The starting design was an antibody Fv, a heavy chain (HC) paired with a light chain (LC), set against a helical stretch of an anti-sigma factor from Bacteroidota. All structures and changes in binding described here were predicted rather than measured.

Target sequence: MKEDYIYIIEEYLNNNLSSNERTKVEQLLKTDKDFSNKLYLTKDLNEKLSNRKTREFYLNLKKMSQT

Starting design: VH: EVQLVESGGGLVQPGGSLRLSCAASGFTINNYTLHWVRQAPGKGLEWIGEITPDPPEINVHEKFKDRFTISVDKAKNSAYLQMNSLRAEDTAVYYCTRTGPGVRRRGAFDVWGQGTLVTVSS VL: DIQLTQSPSSLSASVGDRVTITCRASESLEKGIIDLLQWYQQKPGKAPKLLIYAADRLFSGVPSRFSGSGSGTDFTLTISSLQPEDFATYYCQQSYSPPTFGQGTKLEIK

Numbering runs sequentially along each chain, not by an antibody scheme. Binder residues carry HC or LC, and unprefixed residues belong to the target.

In CDR-H3, HC V103 and HC R104 lay against Y7. HC R104 also hydrogen-bonded to Y7 and the N16 backbone and formed salt bridges with E11 and E21, while HC R106 paired with D4. In CDR-L1, LC I33 and LC I34 covered I8, and LC E30 and LC D35 paired with K24. In CDR-L2, LC R57 reached E21, whose negative charge also lay close to that of LC D56.

Trial 1 made four swaps: LC K31->R, LC G32->V, LC I33->V and LC R57->H. LC K31 had grazed M1, and LC G32 had grazed M1 and K24. LC I33 had rested on I8, E21, K24 and V25, with a backbone hydrogen bond to K24, and LC R57 had bonded to E21 and the N16 backbone. Together the swaps were predicted to strengthen binding, and this became the working design. LC R31 formed a salt bridge with D4, LC V32 packed against Y5 and I8, and LC V33 kept I8, K24 and V25. LC H57 only brushed S18 and E21, while framework residue LC S71 gained a hydrogen bond to K24. The added nonpolar contact and new charge pair plausibly outweighed the lost bonds, though no swap was isolated.

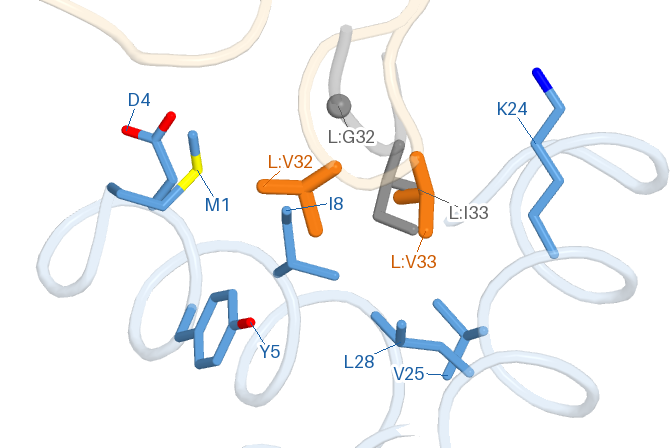
LC I33->V and LC G32->V near Y5, I8, K24 and V25, with old side chains gray, new ones orange and target residues blue. Each close-up shows one of several predicted models, with close polar atoms joined by dashes; a bond that most other predictions lack is treated as absent in the text.

Trial 2 combined HC R106->Y, at a salt bridge to D4, with LC V32->N, at the contact with Y5 and I8. With these swaps, the complex was expected to form far less readily, and no reliable pose emerged. Losing a charge pair and placing a polar amide against nonpolar side chains could each have contributed.

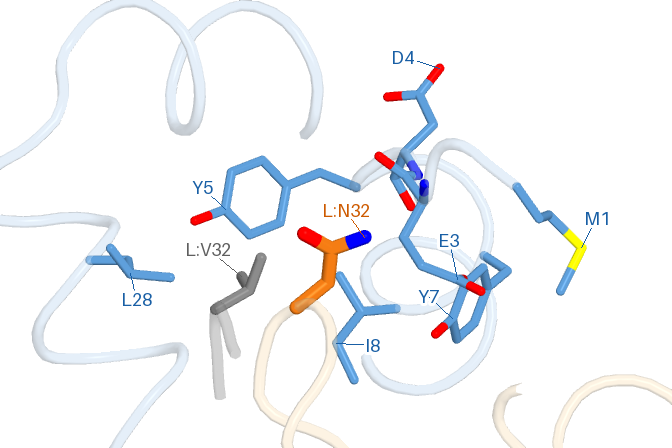
LC V32->N near D4, Y5 and I8.

Trial 3 introduced HC R104->N, LC V33->W, LC D35->A and LC H57->L. HC R104 had engaged Y7, E11 and E21, LC V33 had covered I8, K24 and V25, LC D35 had paired with K24, and LC H57 had skimmed S18 and E21. Per the model, the set probably impaired recognition severely. The binder could not be placed with confidence. Several salt bridges were removed at once, and tryptophan may have crowded the valine's site.

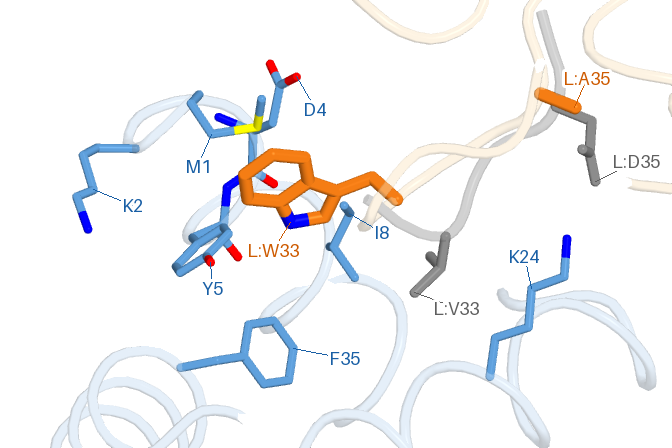
LC V33->W and LC D35->A near I8 and K24, with the variant laid onto the earlier pose.

Trial 4 paired HC R105->L, which had no steady target contact, with the reversions LC R31->K, LC V32->G and LC V33->I, at residues touching D4, Y5, I8, K24 and V25. In this event, predicted affinity decreased. HC L105 and LC K31 made no lasting contact, LC G32 barely reached the target, and LC I33 and LC I34 formed backbone hydrogen bonds to E3. The salt bridges from HC R106 to D4 and LC E30 to K24 disappeared, suggesting that the newer CDR-L1 residues had helped seat their neighbors.

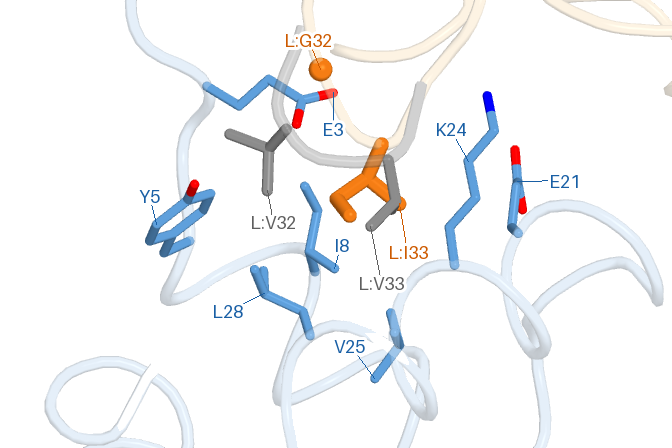
LC V33->I and LC V32->G near E3, Y5, I8 and K24.

Trial 5 made the swaps LC V32->T and LC V33->A, where the valines had shared I8 and between them covered Y5, K24 and V25. The pair was predicted to weaken binding. LC T32 touched D4 and I8 but left Y5, and LC A33 only grazed its neighbors. The bonds from LC R31 to D4 and LC S71 to K24 were also lost. A more polar residue beside a shorter one probably covered this nonpolar patch less well.

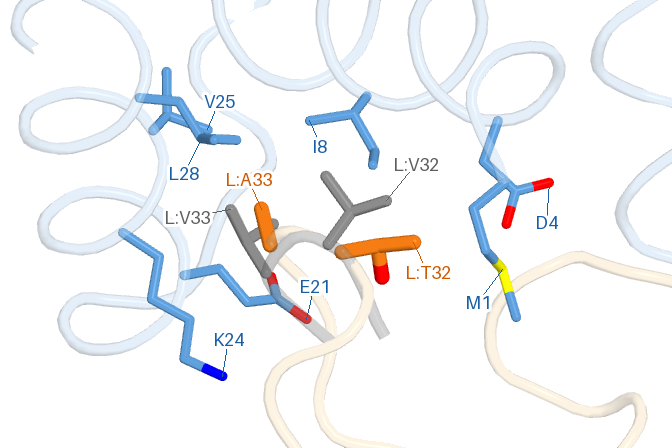
LC V32->T and LC V33->A near D4, I8, K24 and V25.

Trial 6 brought together HC R104->T, LC V32->P, LC I34->V and LC D35->G. The arginine had engaged Y7, E11 and E21, the valine Y5 and I8, the isoleucine I8, and the aspartate K24. With these changes, the modelled complex formed much less readily and had no dependable pose. Salt bridges were removed, and proline and glycine may also have altered the shape of CDR-L1.

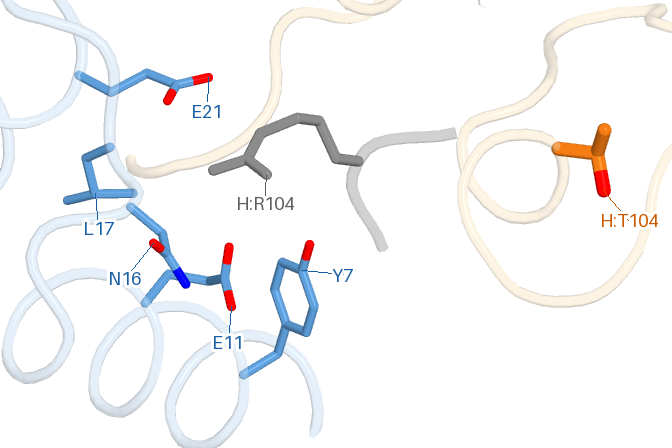
HC R104->T near Y7, E11 and E21, with the variant laid onto the earlier pose.

Trial 7 tested HC V103->P, LC D35->E, LC D56->N and LC H57->Y. HC V103 had lain against D4 and Y7, LC D35 had paired with K24, LC D56 had hydrogen-bonded to S18, and LC H57 had skimmed S18 and E21. Per the model, these swaps probably impaired recognition. HC P103 and LC E35 preserved the old contacts, and LC Y57 gained hydrogen bonds to E21 and the S18 backbone. However, LC N56 lost its bond to S18, as did LC R31 to D4 and LC S71 to K24. The losses apparently outweighed the gains.

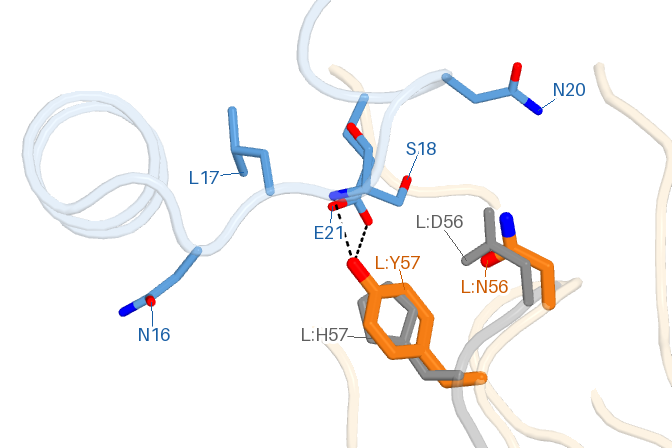
LC H57->Y and LC D56->N near S18, N20 and E21.

Trial 8 combined HC V103->A, LC V33->A, LC I34->A and LC D56->N. The first had touched D4 and Y7, the next two had shared I8, and the aspartate had bonded to S18. Affinity was expected to fall sharply, and the model found no convincing placement. Three alanines probably left too little side chain to pack against the target's helices.

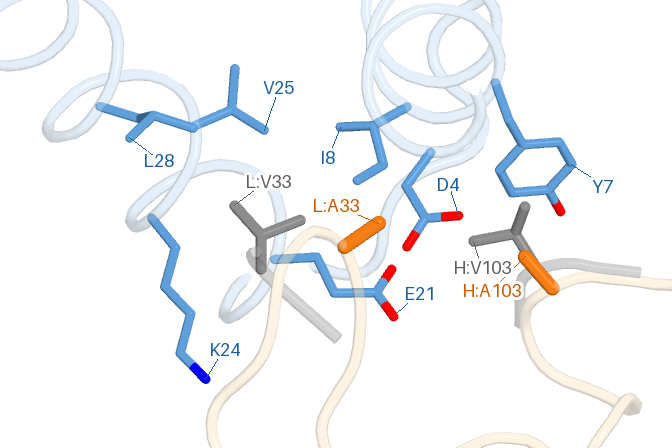
HC V103->A and LC V33->A near Y7, I8 and V25, with the variant laid onto the earlier pose.

Trial 9 made the single swap LC D56->T, at the aspartate that bonded to S18 while lying near the like charge of E21. The swap was predicted to weaken binding. LC T56 barely reached S18, and although LC H57 gained a hydrogen bond to E21, those from HC R104 to Y7 and LC S71 to K24 vanished. The aspartate's bond to S18 seemed to be worth more than relief from the repulsion.

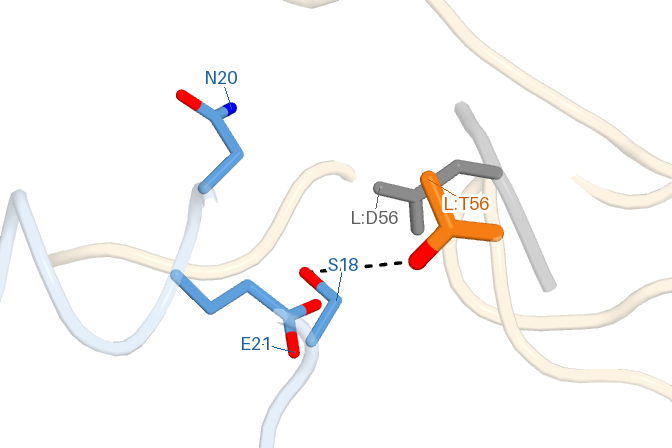
LC D56->T near S18, N20 and E21.

Trial 10 introduced HC V103->A, LC E30->K, LC R31->Q and LC V32->I. The old residues had contacted, respectively, D4 and Y7; K24; D4; and Y5 and I8. With these swaps, the complex was predicted to form far less readily, and its arrangement was uncertain. A likely contributor was charge, since lysine would repel K24 and glutamine could not form a salt bridge with D4.

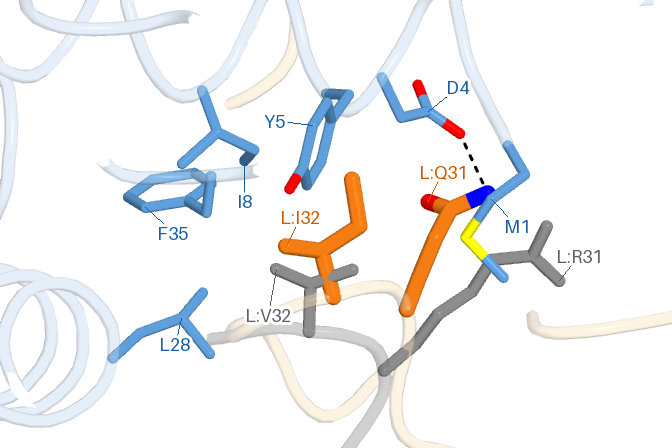
LC V32->I and LC R31->Q near M1, D4, Y5 and I8.

Trial 11 tested LC V32->L alone, at the contact with Y5 and I8. Per the model, this probably impaired recognition. No trustworthy pose was available to show why. Because leucine is also nonpolar, the site may have needed valine's compact shape as well as its hydrophobicity.

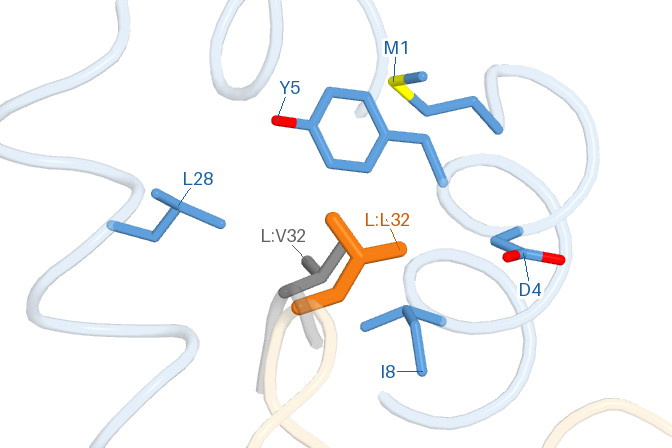
LC V32->L near Y5, I8 and L28.

Trial 12 paired LC I34->N, which had rested on I8, with LC D56->K, which had bonded to S18 near E21. In this event, computed affinity dropped steeply, with no well-defined pose. Lysine might have been expected to suit E21, but any such benefit was apparently overwhelmed by losing the aspartate, putting an amide against I8, or both.

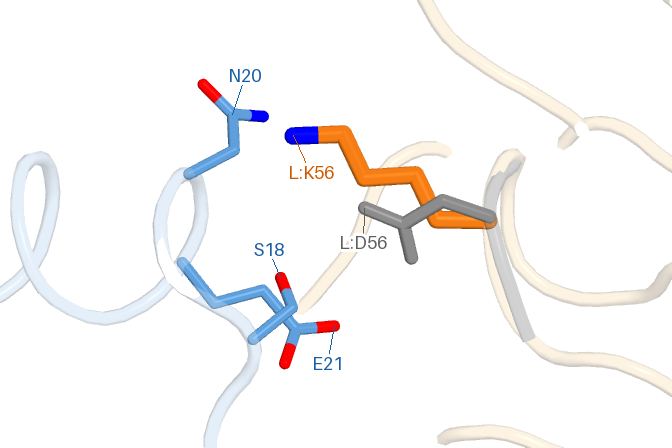
LC D56->K near S18 and E21, with the variant laid onto the earlier pose.

Trial 13 made the swap HC G102->R, at a position with no steady target contact. It was predicted to strengthen binding and joined the working design. The arginine made no lasting contact either, but the interface shifted. LC I34 reached Y7, and LC H57 packed against L17 and hydrogen-bonded to E21, while HC V103 loosened from D4 and Y7 and HC R104 lost its bond to Y7. The effect was probably indirect, through loop shape or added positive charge near an acidic surface.

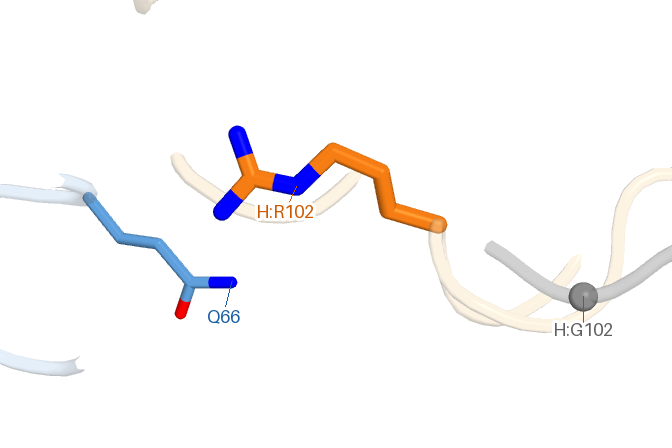
HC G102->R with the target's Q66, the old binder laid onto the new pose.

Trial 14 combined HC V103->I and HC R104->L, both of which by now only brushed Y7. With these swaps, the complex was expected to form more readily, and both entered the working design. HC I103 packed against D4, Y7 and E11, and HC L104 against E11, N16 and L17. HC R102 gained a salt bridge with E11 and LC V32 reached M1, though LC R31 lost packing on D4 and LC I34 on Y7. The aliphatic pair seemed to fill this surface better, while HC R102 took over the charge pairing once supplied by HC R104.

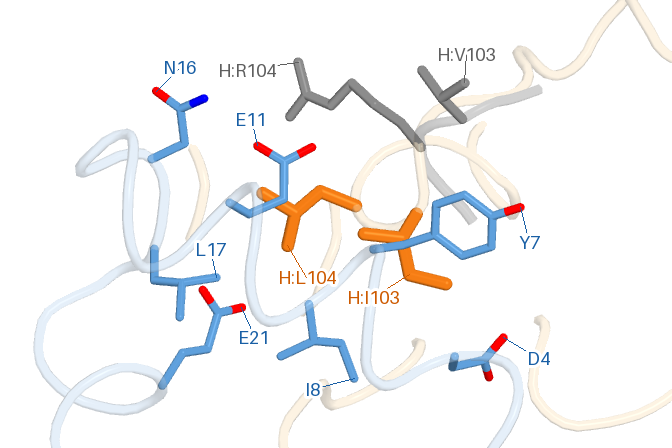
HC V103->I and HC R104->L near D4, Y7, E11, N16 and L17, with the old binder laid onto the new pose.

Trial 15 tested HC L104->Y, at the contact with E11, N16 and L17, together with LC D56->G, at the bond to S18. Per the model, the pair probably damaged recognition badly. Neither new residue held a steady contact, and HC I103 came away from D4 and E11. The ring may have fitted poorly where leucine had sat, while glycine offered S18 no side chain to bond with.

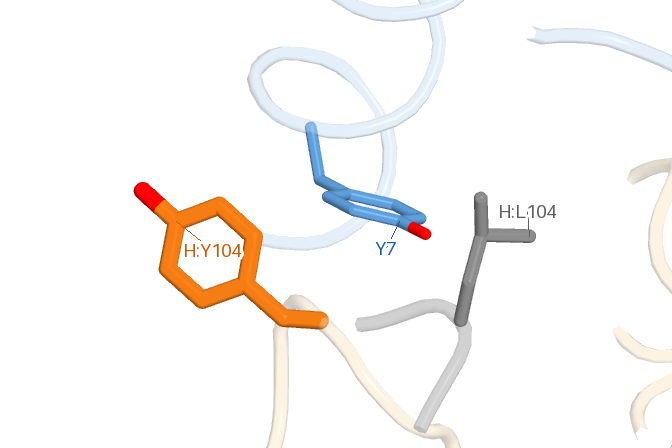
HC L104->Y near Y7, with the old binder laid onto the new pose.

Trial 16 introduced HC R102->E, HC I103->V, HC L104->I and LC D35->P. The arginine and aspartate had paired with E11 and K24, respectively, and the two aliphatic residues had spanned D4, Y7, E11, N16 and L17. Predicted affinity decreased greatly, and no credible pose remained. Glutamate facing E11 and proline within CDR-L1 were plausible causes, so the milder aliphatic swaps could not be judged separately.

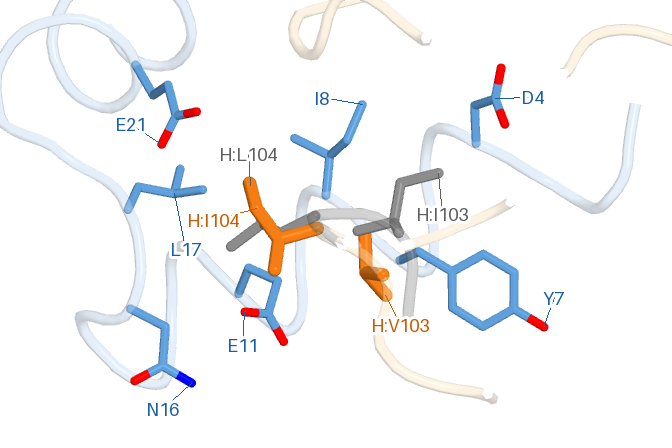
HC I103->V and HC L104->I near Y7, E11, N16 and L17.

Trial 17 made the swap LC Y96->R, at a CDR-L3 residue that grazed M1. It was predicted to leave binding about as it was, and was not kept. The arginine likewise only grazed M1, suggesting a position too peripheral to matter much.

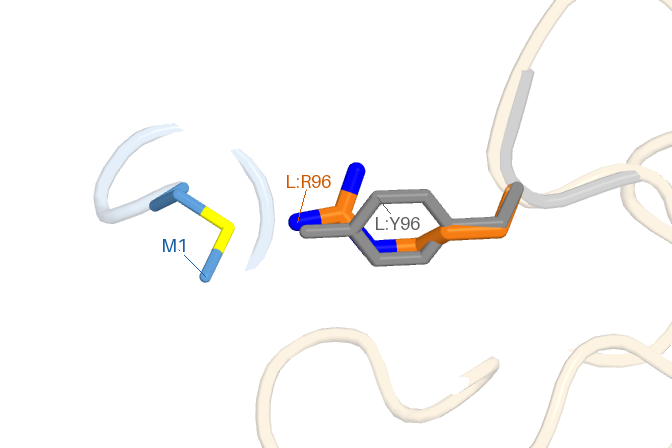
LC Y96->R near M1.

Trial 18 made the swap HC P101->K, at a residue with no steady target contact. The complex was expected to form about as readily, and the working design stayed unchanged. The lysine found no partner, so extra positive charge in this loop was apparently not enough by itself.

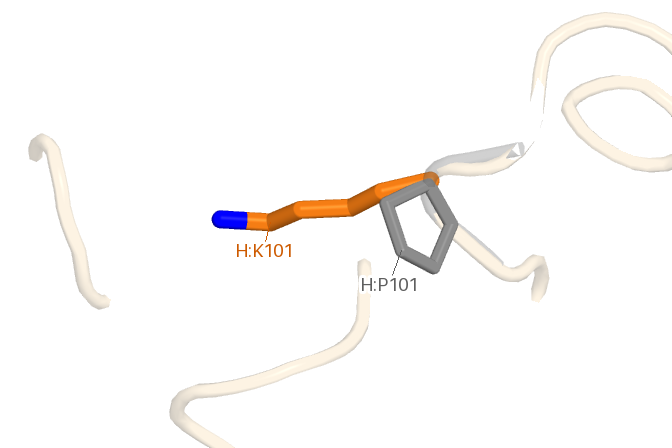
HC P101->K, with no target residue close enough to be drawn.

The best design was therefore that of trial 14, with a confidently modelled interface and far better predicted binding than the start. It carried HC G102->R, HC V103->I, HC R104->L, LC K31->R, LC G32->V, LC I33->V and LC R57->H.

Final design: VH: EVQLVESGGGLVQPGGSLRLSCAASGFTINNYTLHWVRQAPGKGLEWIGEITPDPPEINVHEKFKDRFTISVDKAKNSAYLQMNSLRAEDTAVYYCTRTGPRILRRGAFDVWGQGTLVTVSS VL: DIQLTQSPSSLSASVGDRVTITCRASESLERVVIDLLQWYQQKPGKAPKLLIYAADHLFSGVPSRFSGSGSGTDFTLTISSLQPEDFATYYCQQSYSPPTFGQGTKLEIK

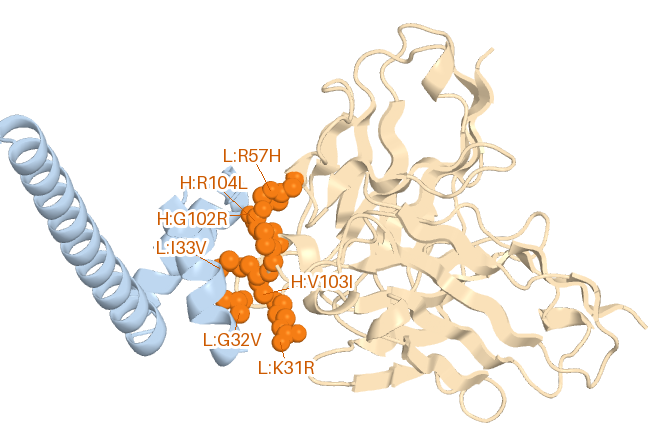
The whole final complex, with the target pale blue, the binder pale orange and side chains that differ from the start as orange spheres.

For this target, the predictions favored closely fitted aliphatic side chains bordered by complementary charges. Valines at LC 32 and LC 33 and isoleucine at LC 34 covered the patch of Y5, I8 and V25, while isoleucine at HC 103 and leucine at HC 104 spanned Y7, E11 and L17. Around them, the favored design placed arginines at LC 31 and HC 106 for D4 and at HC 102 for E11, and acids at LC 30 and LC 35 for K24. Aspartate at LC 56 and histidine at LC 57 supplied hydrogen bonds to S18 and E21.

The predictions disfavored leucine at LC 32 and threonine at LC 56, each tested alone. With less certainty, because the swaps came in groups, they also argued against alanines, polar residues or large rings at the aliphatic positions, proline in CDR-L1, and removal or reversal of the charges facing D4, E11 and K24.